Researcher: The target is the phage terminase small subunit from Mycobacteriaceae.

Target sequence: MKKSPMPPKLGESGRALWRQVAEEFAIDEHERLVLVRACRTLDLIDQLQAVVDREGLIAESSQGSRAHPALTEMRQQQLVLVRLLKTLRLEFGEQQQAKPTTLRSVGA

Starting minibinder: PRPDGRLMSPAPVAALARIFRRELDLRRRNGDPPDAVRGLREAVELVERDDPDAWDALERVLAQ

Modeller: All the structures and outcomes here are computed predictions, untested by experiment.

Researcher: In the binder's first helix, isoleucine 19 rests against target Leu42 and Ile45. Is the isoleucine 19 to phenylalanine variant predicted to bind worse than the starting design?

Modeller: No, they're comparable, so isoleucine stays. The binder adopts a different pose, with Phe19 against target Ala16, Leu17, Gln20 and Leu42. The larger ring seems to find other packing without any net benefit.

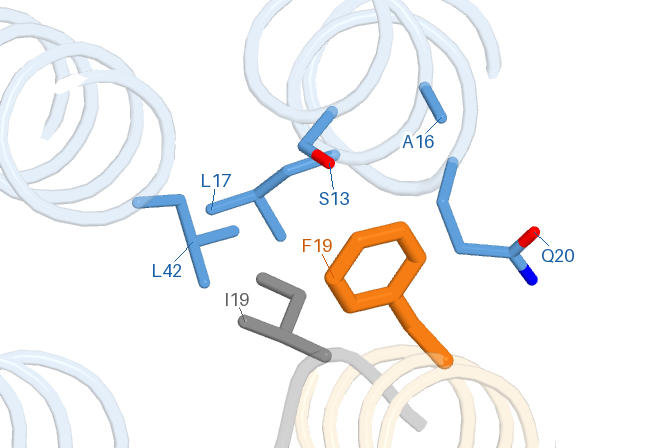
Isoleucine 19 to phenylalanine near target Leu17, Gln20 and Leu42, with the old binder overlaid on the new pose; in close-ups the old side chain is gray, the new one orange and target residues blue. Only one of the repeated predictions is pictured each time, with dashes for its possible hydrogen bonds; only those that persist from model to model count as bonds in the text.

Researcher: Binder Pro12, in the first helix, touches target Gln20, and binder Asp56, in the third, forms a salt bridge with target Lys86. Which direction does predicted affinity move with proline 12 to aspartate plus aspartate 56 to alanine?

Modeller: Sharply downward. The binder can no longer be placed reliably. Adding a charge at the interface or removing the salt bridge could be responsible; this variant can't separate them.

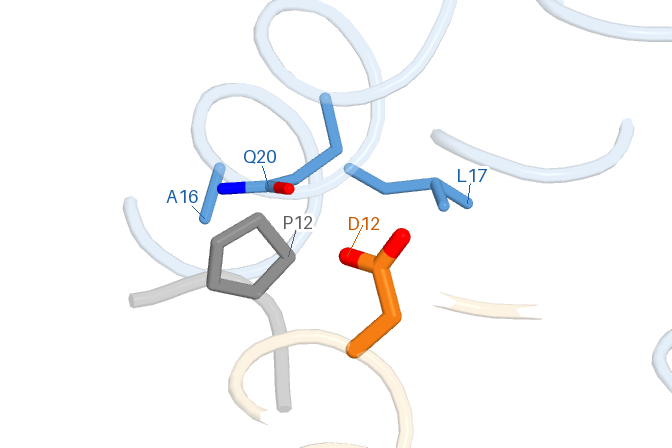
Proline 12 to aspartate, with target Ala16, Leu17 and Gln20.

Researcher: Arg27 in the binder's first helix lies near target Arg75, another positive charge. If we introduce arginine 27 to threonine, should we expect improvement?

Modeller: No, expect a decline. Thr27 only grazes target Leu57, and the pose shifts. Binder Arg18 loses its links to target Ser13 and Asp46, and binder Leu16 leaves target Leu42. Those losses may outweigh any relief from repulsion.

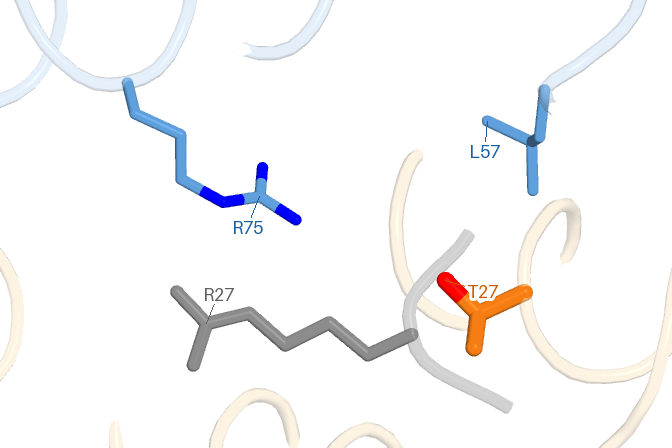
Arginine 27 to threonine, with target Leu57 and Arg75.

Researcher: How does arginine 27 to serine, at that same spot beside target Arg75, affect recognition?

Modeller: Predicted recognition suffers. Ser27 makes no lasting contact, and the shifted pose again separates binder Leu16 from target Leu42. Both small replacements fare worse, suggesting that arginine helps maintain the pose, though its contacts don't show how.

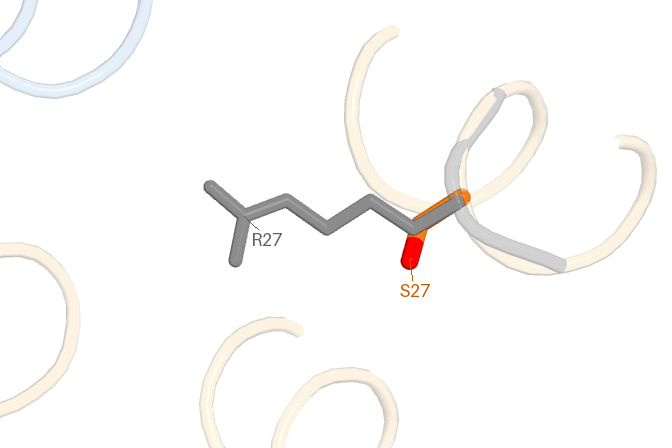
Arginine 27 to serine, with the old binder overlaid on the new pose and no target residue near enough to draw.

Researcher: Binder Leu7, in a loop, has no regular target contact, while first-helix Arg22 pairs with target Asp46 and touches Gln49. Is the variant with leucine 7 to phenylalanine and arginine 22 to lysine predicted to bind worse?

Modeller: No, they're comparable. In a shifted pose, Phe7 meets target Phe92, while Lys22 keeps target Gln49 and pairs with Asp53 instead. Packing is gained and lost elsewhere, so the changes may simply balance.

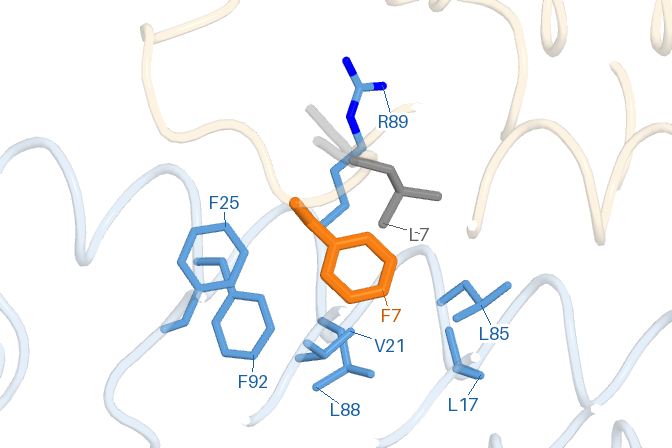
Leucine 7 to phenylalanine, with target Phe25, Leu88 and Phe92.

Researcher: Which way does predicted affinity move with aspartate 56 to tyrosine, which gives up the binder's salt bridge from that position to target Lys86?

Modeller: It stays put. The pose shifts and Tyr56 finds no consistent partner. The bridge looks dispensable, perhaps because binder Glu59 also pairs with target Lys86.

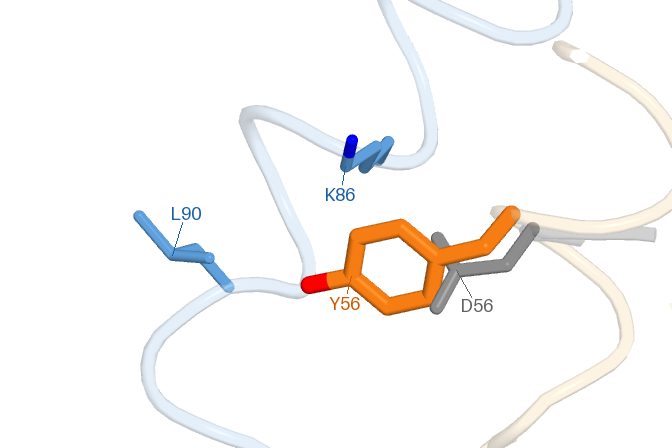
Aspartate 56 to tyrosine, with target Lys86 and Leu90.

Researcher: Leu26 in the binder's first helix sits against target Leu57 and Leu71. Should we expect improvement from leucine 26 to threonine?

Modeller: No, expect no meaningful change. Thr26 keeps target Leu71 but loses Leu57. Its methyl group may preserve enough nonpolar contact. The starting design remains the best design so far.

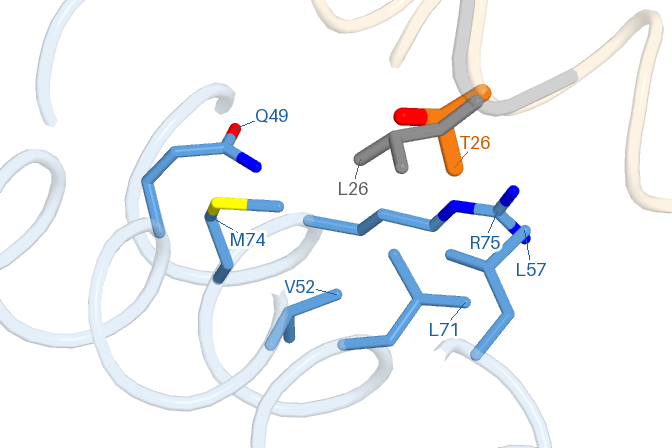
Leucine 26 to threonine, with target Leu57, Leu71 and Met74.

Researcher: Leu62 in the binder's third helix contacts target Gln78 and Leu79. Help me understand the effect of leucine 62 to serine on recognition.

Modeller: Predicted recognition improves, making this the best design so far. Ser62 touches only target Leu79, and the pose shifts: binder Ala11 reaches target Gln20, and binder Leu16 trades target Leu42 for Leu81. A smaller side chain may let the helices settle more comfortably.

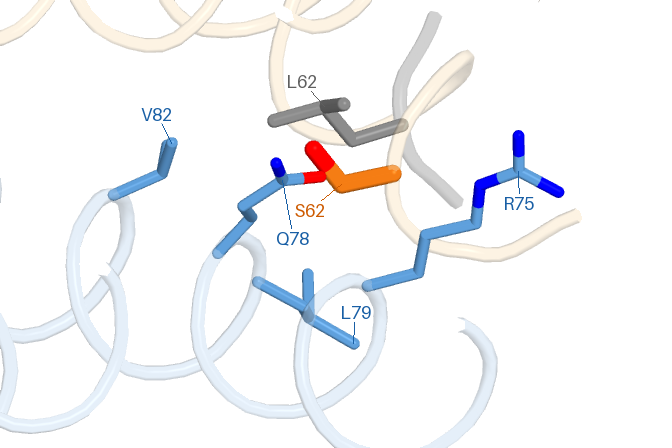
Leucine 62 to serine, with target Gln78, Leu79 and Val82.

Researcher: With Ser62 carried forward, the binder's first helix sets Leu16 against target Leu81 and Leu85, and Ile19 against target Leu42, Ile45 and Gln78. Is leucine 16 to glutamate plus isoleucine 19 to valine predicted to bind worse?

Modeller: Yes, much worse. The pose shifts, leaving Glu16 with only target Leu85 and Val19 with only target Leu42. Burying a charge among leucines is probably costly, and valine fills less space, but neither edit is isolated.

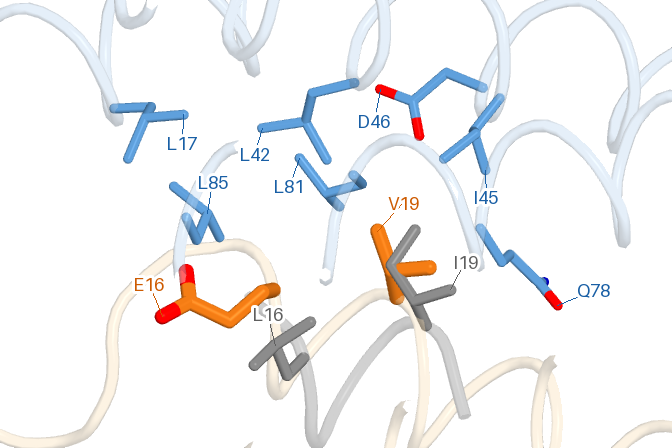
Leucine 16 to glutamate and isoleucine 19 to valine, with target Leu42, Ile45, Leu81 and Leu85.

Researcher: Binder Gly5, in a loop, brushes target Glu24, and Ile19 still meets target Leu42, Ile45 and Gln78. Where does predicted affinity go with glycine 5 to tyrosine and isoleucine 19 to tyrosine?

Modeller: Steeply downward, and no dependable pose emerges. Phenylalanine is tolerated at 19 in the starting design, so ring size alone is an incomplete explanation. The hydroxyl may suit that greasy patch poorly, or the loop may need glycine's flexibility.

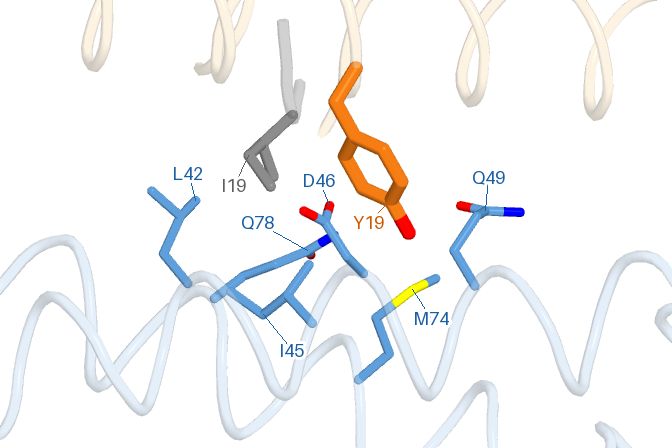
Isoleucine 19 to tyrosine, overlaid on the earlier design's pose, with target Leu42, Ile45 and Gln78.

Researcher: Glu23 in the binder's first helix forms a salt bridge with target Arg75 and a hydrogen bond with target Gln78. If we introduce glutamate 23 to tyrosine, should we expect improvement?

Modeller: No, expect a decline. Tyr23 leans on target Gln78, but both polar links disappear and the pose shifts. This site probably rewards a carboxylate, which can balance arginine's charge and accept a hydrogen bond together.

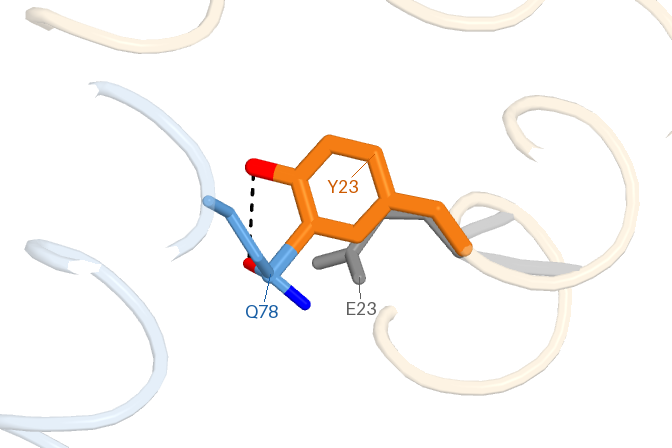
Glutamate 23 to tyrosine beside target Gln78, with the old binder overlaid on the new pose.

Researcher: The binder's loop residue Met8 touches target Phe25, Arg89 and Phe92, and third-helix Glu59 pairs with target Arg83 and Lys86. What do methionine 8 to phenylalanine and glutamate 59 to glutamine do to recognition?

Modeller: It looks essentially the same in the prediction. Phe8 lies against target Leu85, Leu88 and Arg89. Gln59 hydrogen-bonds to target Lys86 and contacts Leu79, Val82 and Arg83, which may compensate for the lost salt bridges. Neither edit is kept.

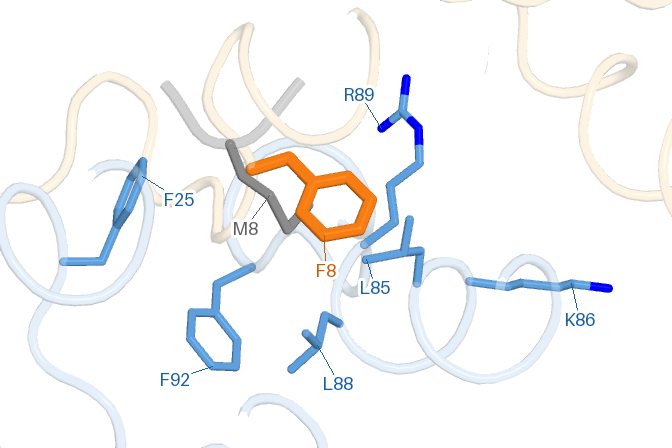
Methionine 8 to phenylalanine, with target Phe25, Leu85, Leu88 and Arg89.

Researcher: Binder Pro12 now touches target Leu85, and third-helix Trp55 lies against target Leu85, Lys86 and Arg89. Is proline 12 to threonine with tryptophan 55 to leucine predicted to bind worse than the best design so far?

Modeller: No, it's better, and both edits are carried forward. The new residues keep those same partners. Elsewhere, binder Arg2 gains a salt bridge with target Glu24, binder Ser9 touches target Gln20, and the backbone of binder Ala11 hydrogen-bonds to that glutamine. Removing proline's constraint or tryptophan's bulk may let the binder's N-terminal stretch fit better, but the credit can't be divided.

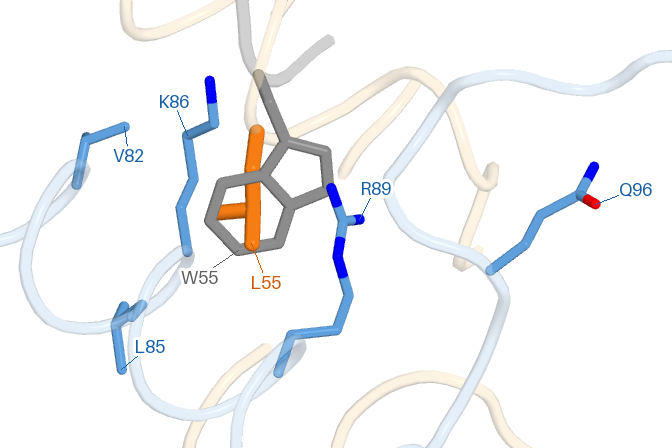
Tryptophan 55 to leucine, with target Leu85, Lys86 and Arg89.

Researcher: In this design, the binder's loop residue Pro3 just reaches target Glu24, and Leu26 rests on target Leu57. Which direction does predicted affinity take with proline 3 to arginine and leucine 26 to arginine?

Modeller: Far downward, with the binder's placement now uncertain. Arg26 would bring a charge to a nonpolar patch near target Arg75, though the loop edit could also contribute.

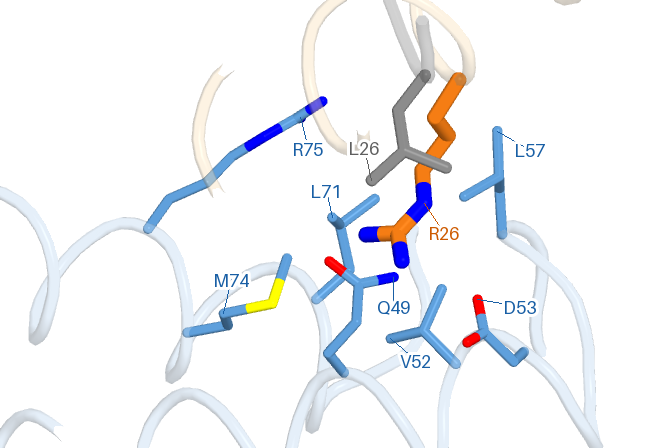
Leucine 26 to arginine, overlaid on the earlier design's pose, with target Leu57, Leu71 and Arg75.

Researcher: Should we expect improvement from leucine 26 to glutamine alone, at that contact with target Leu57?

Modeller: No, expect a large decline. Again there is no trustworthy pose. A polar amide probably sits badly among target Val52, Leu57 and Leu71. Threonine, tolerated in the starting design, is shorter and offers a methyl group.

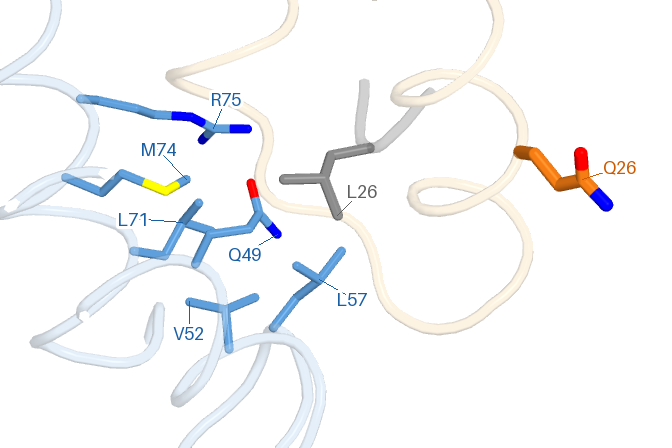
Leucine 26 to glutamine, overlaid on the earlier design's pose, with target Val52, Leu57 and Leu71.

Researcher: Arg18 in the binder's first helix now only skims target Ser13. How does arginine 18 to valine affect recognition?

Modeller: Predicted recognition suffers. Val18 has no sustained target contact, but so small a loss hardly explains the result. Valine's weaker preference for helices might matter.

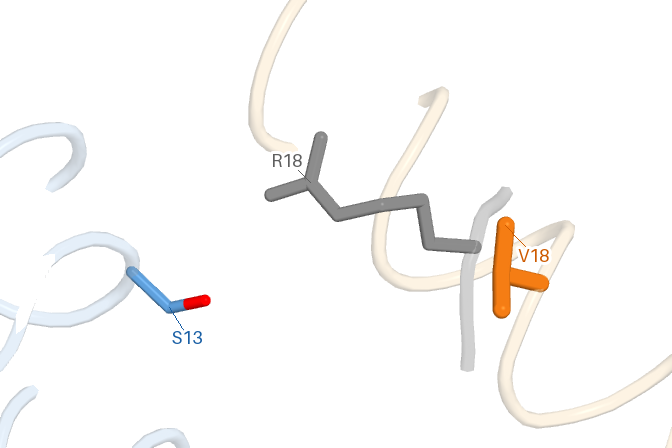
Arginine 18 to valine, with target Ser13.

Researcher: Binder Leu55 meets target Leu85, Lys86 and Arg89, while binder Glu59 pairs with target Arg83 and Lys86. Is the variant with leucine 55 to alanine and glutamate 59 to aspartate predicted to bind worse?

Modeller: Yes, far worse, and the complex is no longer predicted with confidence. Both side chains shorten, so alanine may leave a gap and aspartate may fall short of its partners. Either or both could matter.

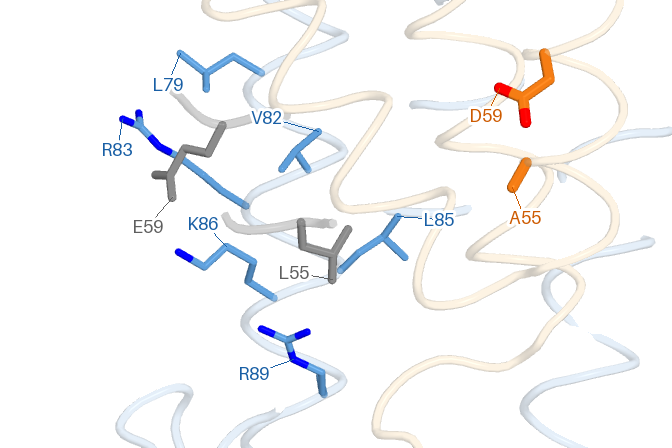
Leucine 55 to alanine and glutamate 59 to aspartate, overlaid on the earlier design's pose, with target Arg83, Leu85, Lys86 and Arg89.

Researcher: Where does predicted affinity move with leucine 26 to aspartate, again where the binder meets target Leu57?

Modeller: Strongly downward, without a credible pose. Target Arg75 is nearby, yet a negative charge does no good. Shedding water from a carboxylate against this nonpolar patch is probably too costly.

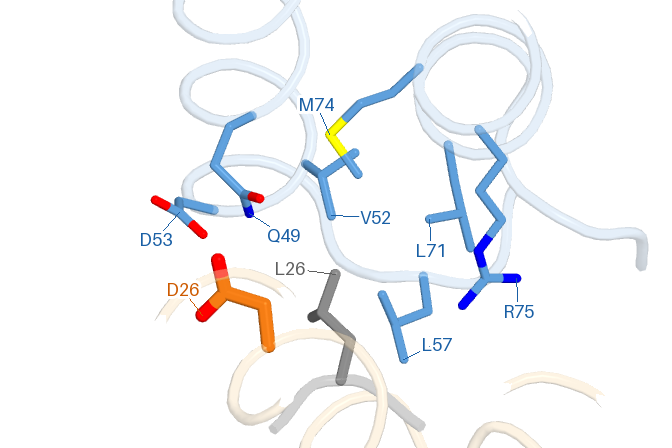
Leucine 26 to aspartate, overlaid on the earlier design's pose, with target Leu57, Leu71 and Arg75.

Researcher: Phe20 in the binder's first helix contacts target Gln78 and Val82, and binder Ser62 touches target Leu79. If we introduce phenylalanine 20 to glutamine and serine 62 to leucine, should we expect improvement?

Modeller: No, expect a steep decline. Gln20 of the binder hydrogen-bonds to target Gln78 but loses Val82, and Leu62 regains target Gln78. Binder Leu16 also leaves target Leu85. Restoring leucine undoes an earlier gain, and losing the ring probably adds to the cost, though that edit isn't isolated.

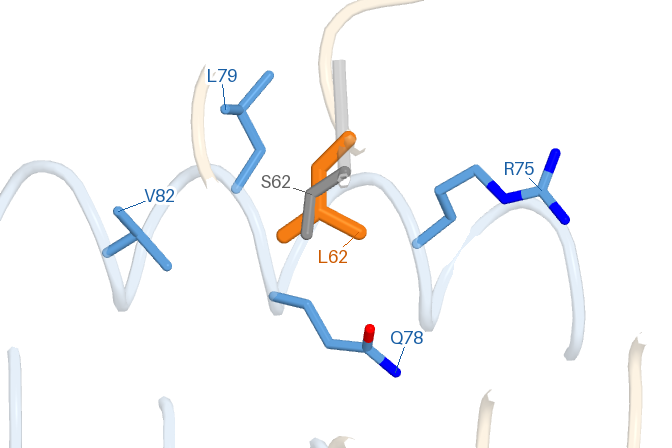
Serine 62 to leucine, with target Gln78, Leu79 and Val82.

Researcher: Which design is best overall?

Modeller: The one combining proline 12 to threonine, tryptophan 55 to leucine and leucine 62 to serine. It is predicted to bind far better than the starting design, with a confidently modelled interface.

Final sequence: PRPDGRLMSPATVAALARIFRRELDLRRRNGDPPDAVRGLREAVELVERDDPDALDALERVSAQ

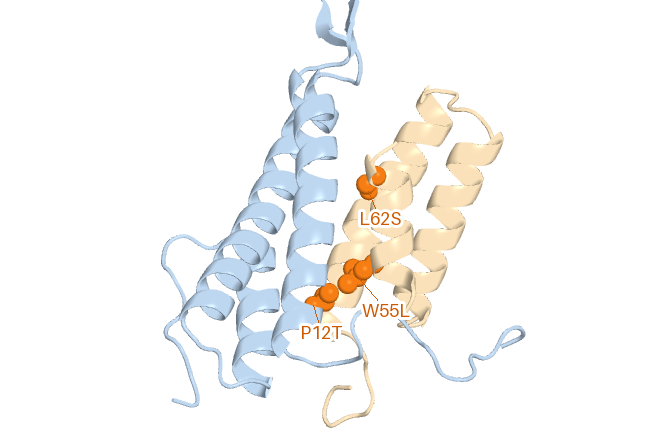
The final complex, with the target pale blue, the binder pale orange and side chains that differ from the start as orange spheres.

Researcher: What does this target want from a binder?

Modeller: The predictions favor a nonpolar face on the first helix: binder Leu16 against target Leu85, Ile19 against target Leu42 and Ile45, Phe20 against target Val82, and Leu26 against target Leu57. The evidence is clearest at 26, while the case for the others rests largely on paired edits. Alongside that face, they favor binder Glu23 pairing with target Arg75 and Gln78, and keeping the binder's arginines at 18 and 27, although their contacts don't explain why.

On the third helix, they favor a small residue at 62 and leucine at 55, the latter together with threonine at 12 in the first helix. A long polar side chain at 59 appears to suit target Arg83 and Lys86, while the salt bridge from 56 looks optional.

The predictions argue against a charge or amide at 26, tyrosine at 23, and shortening 55 and 59 together. They also caution against assuming that a bulkier side chain helps, or that every close pair of like charges needs removing.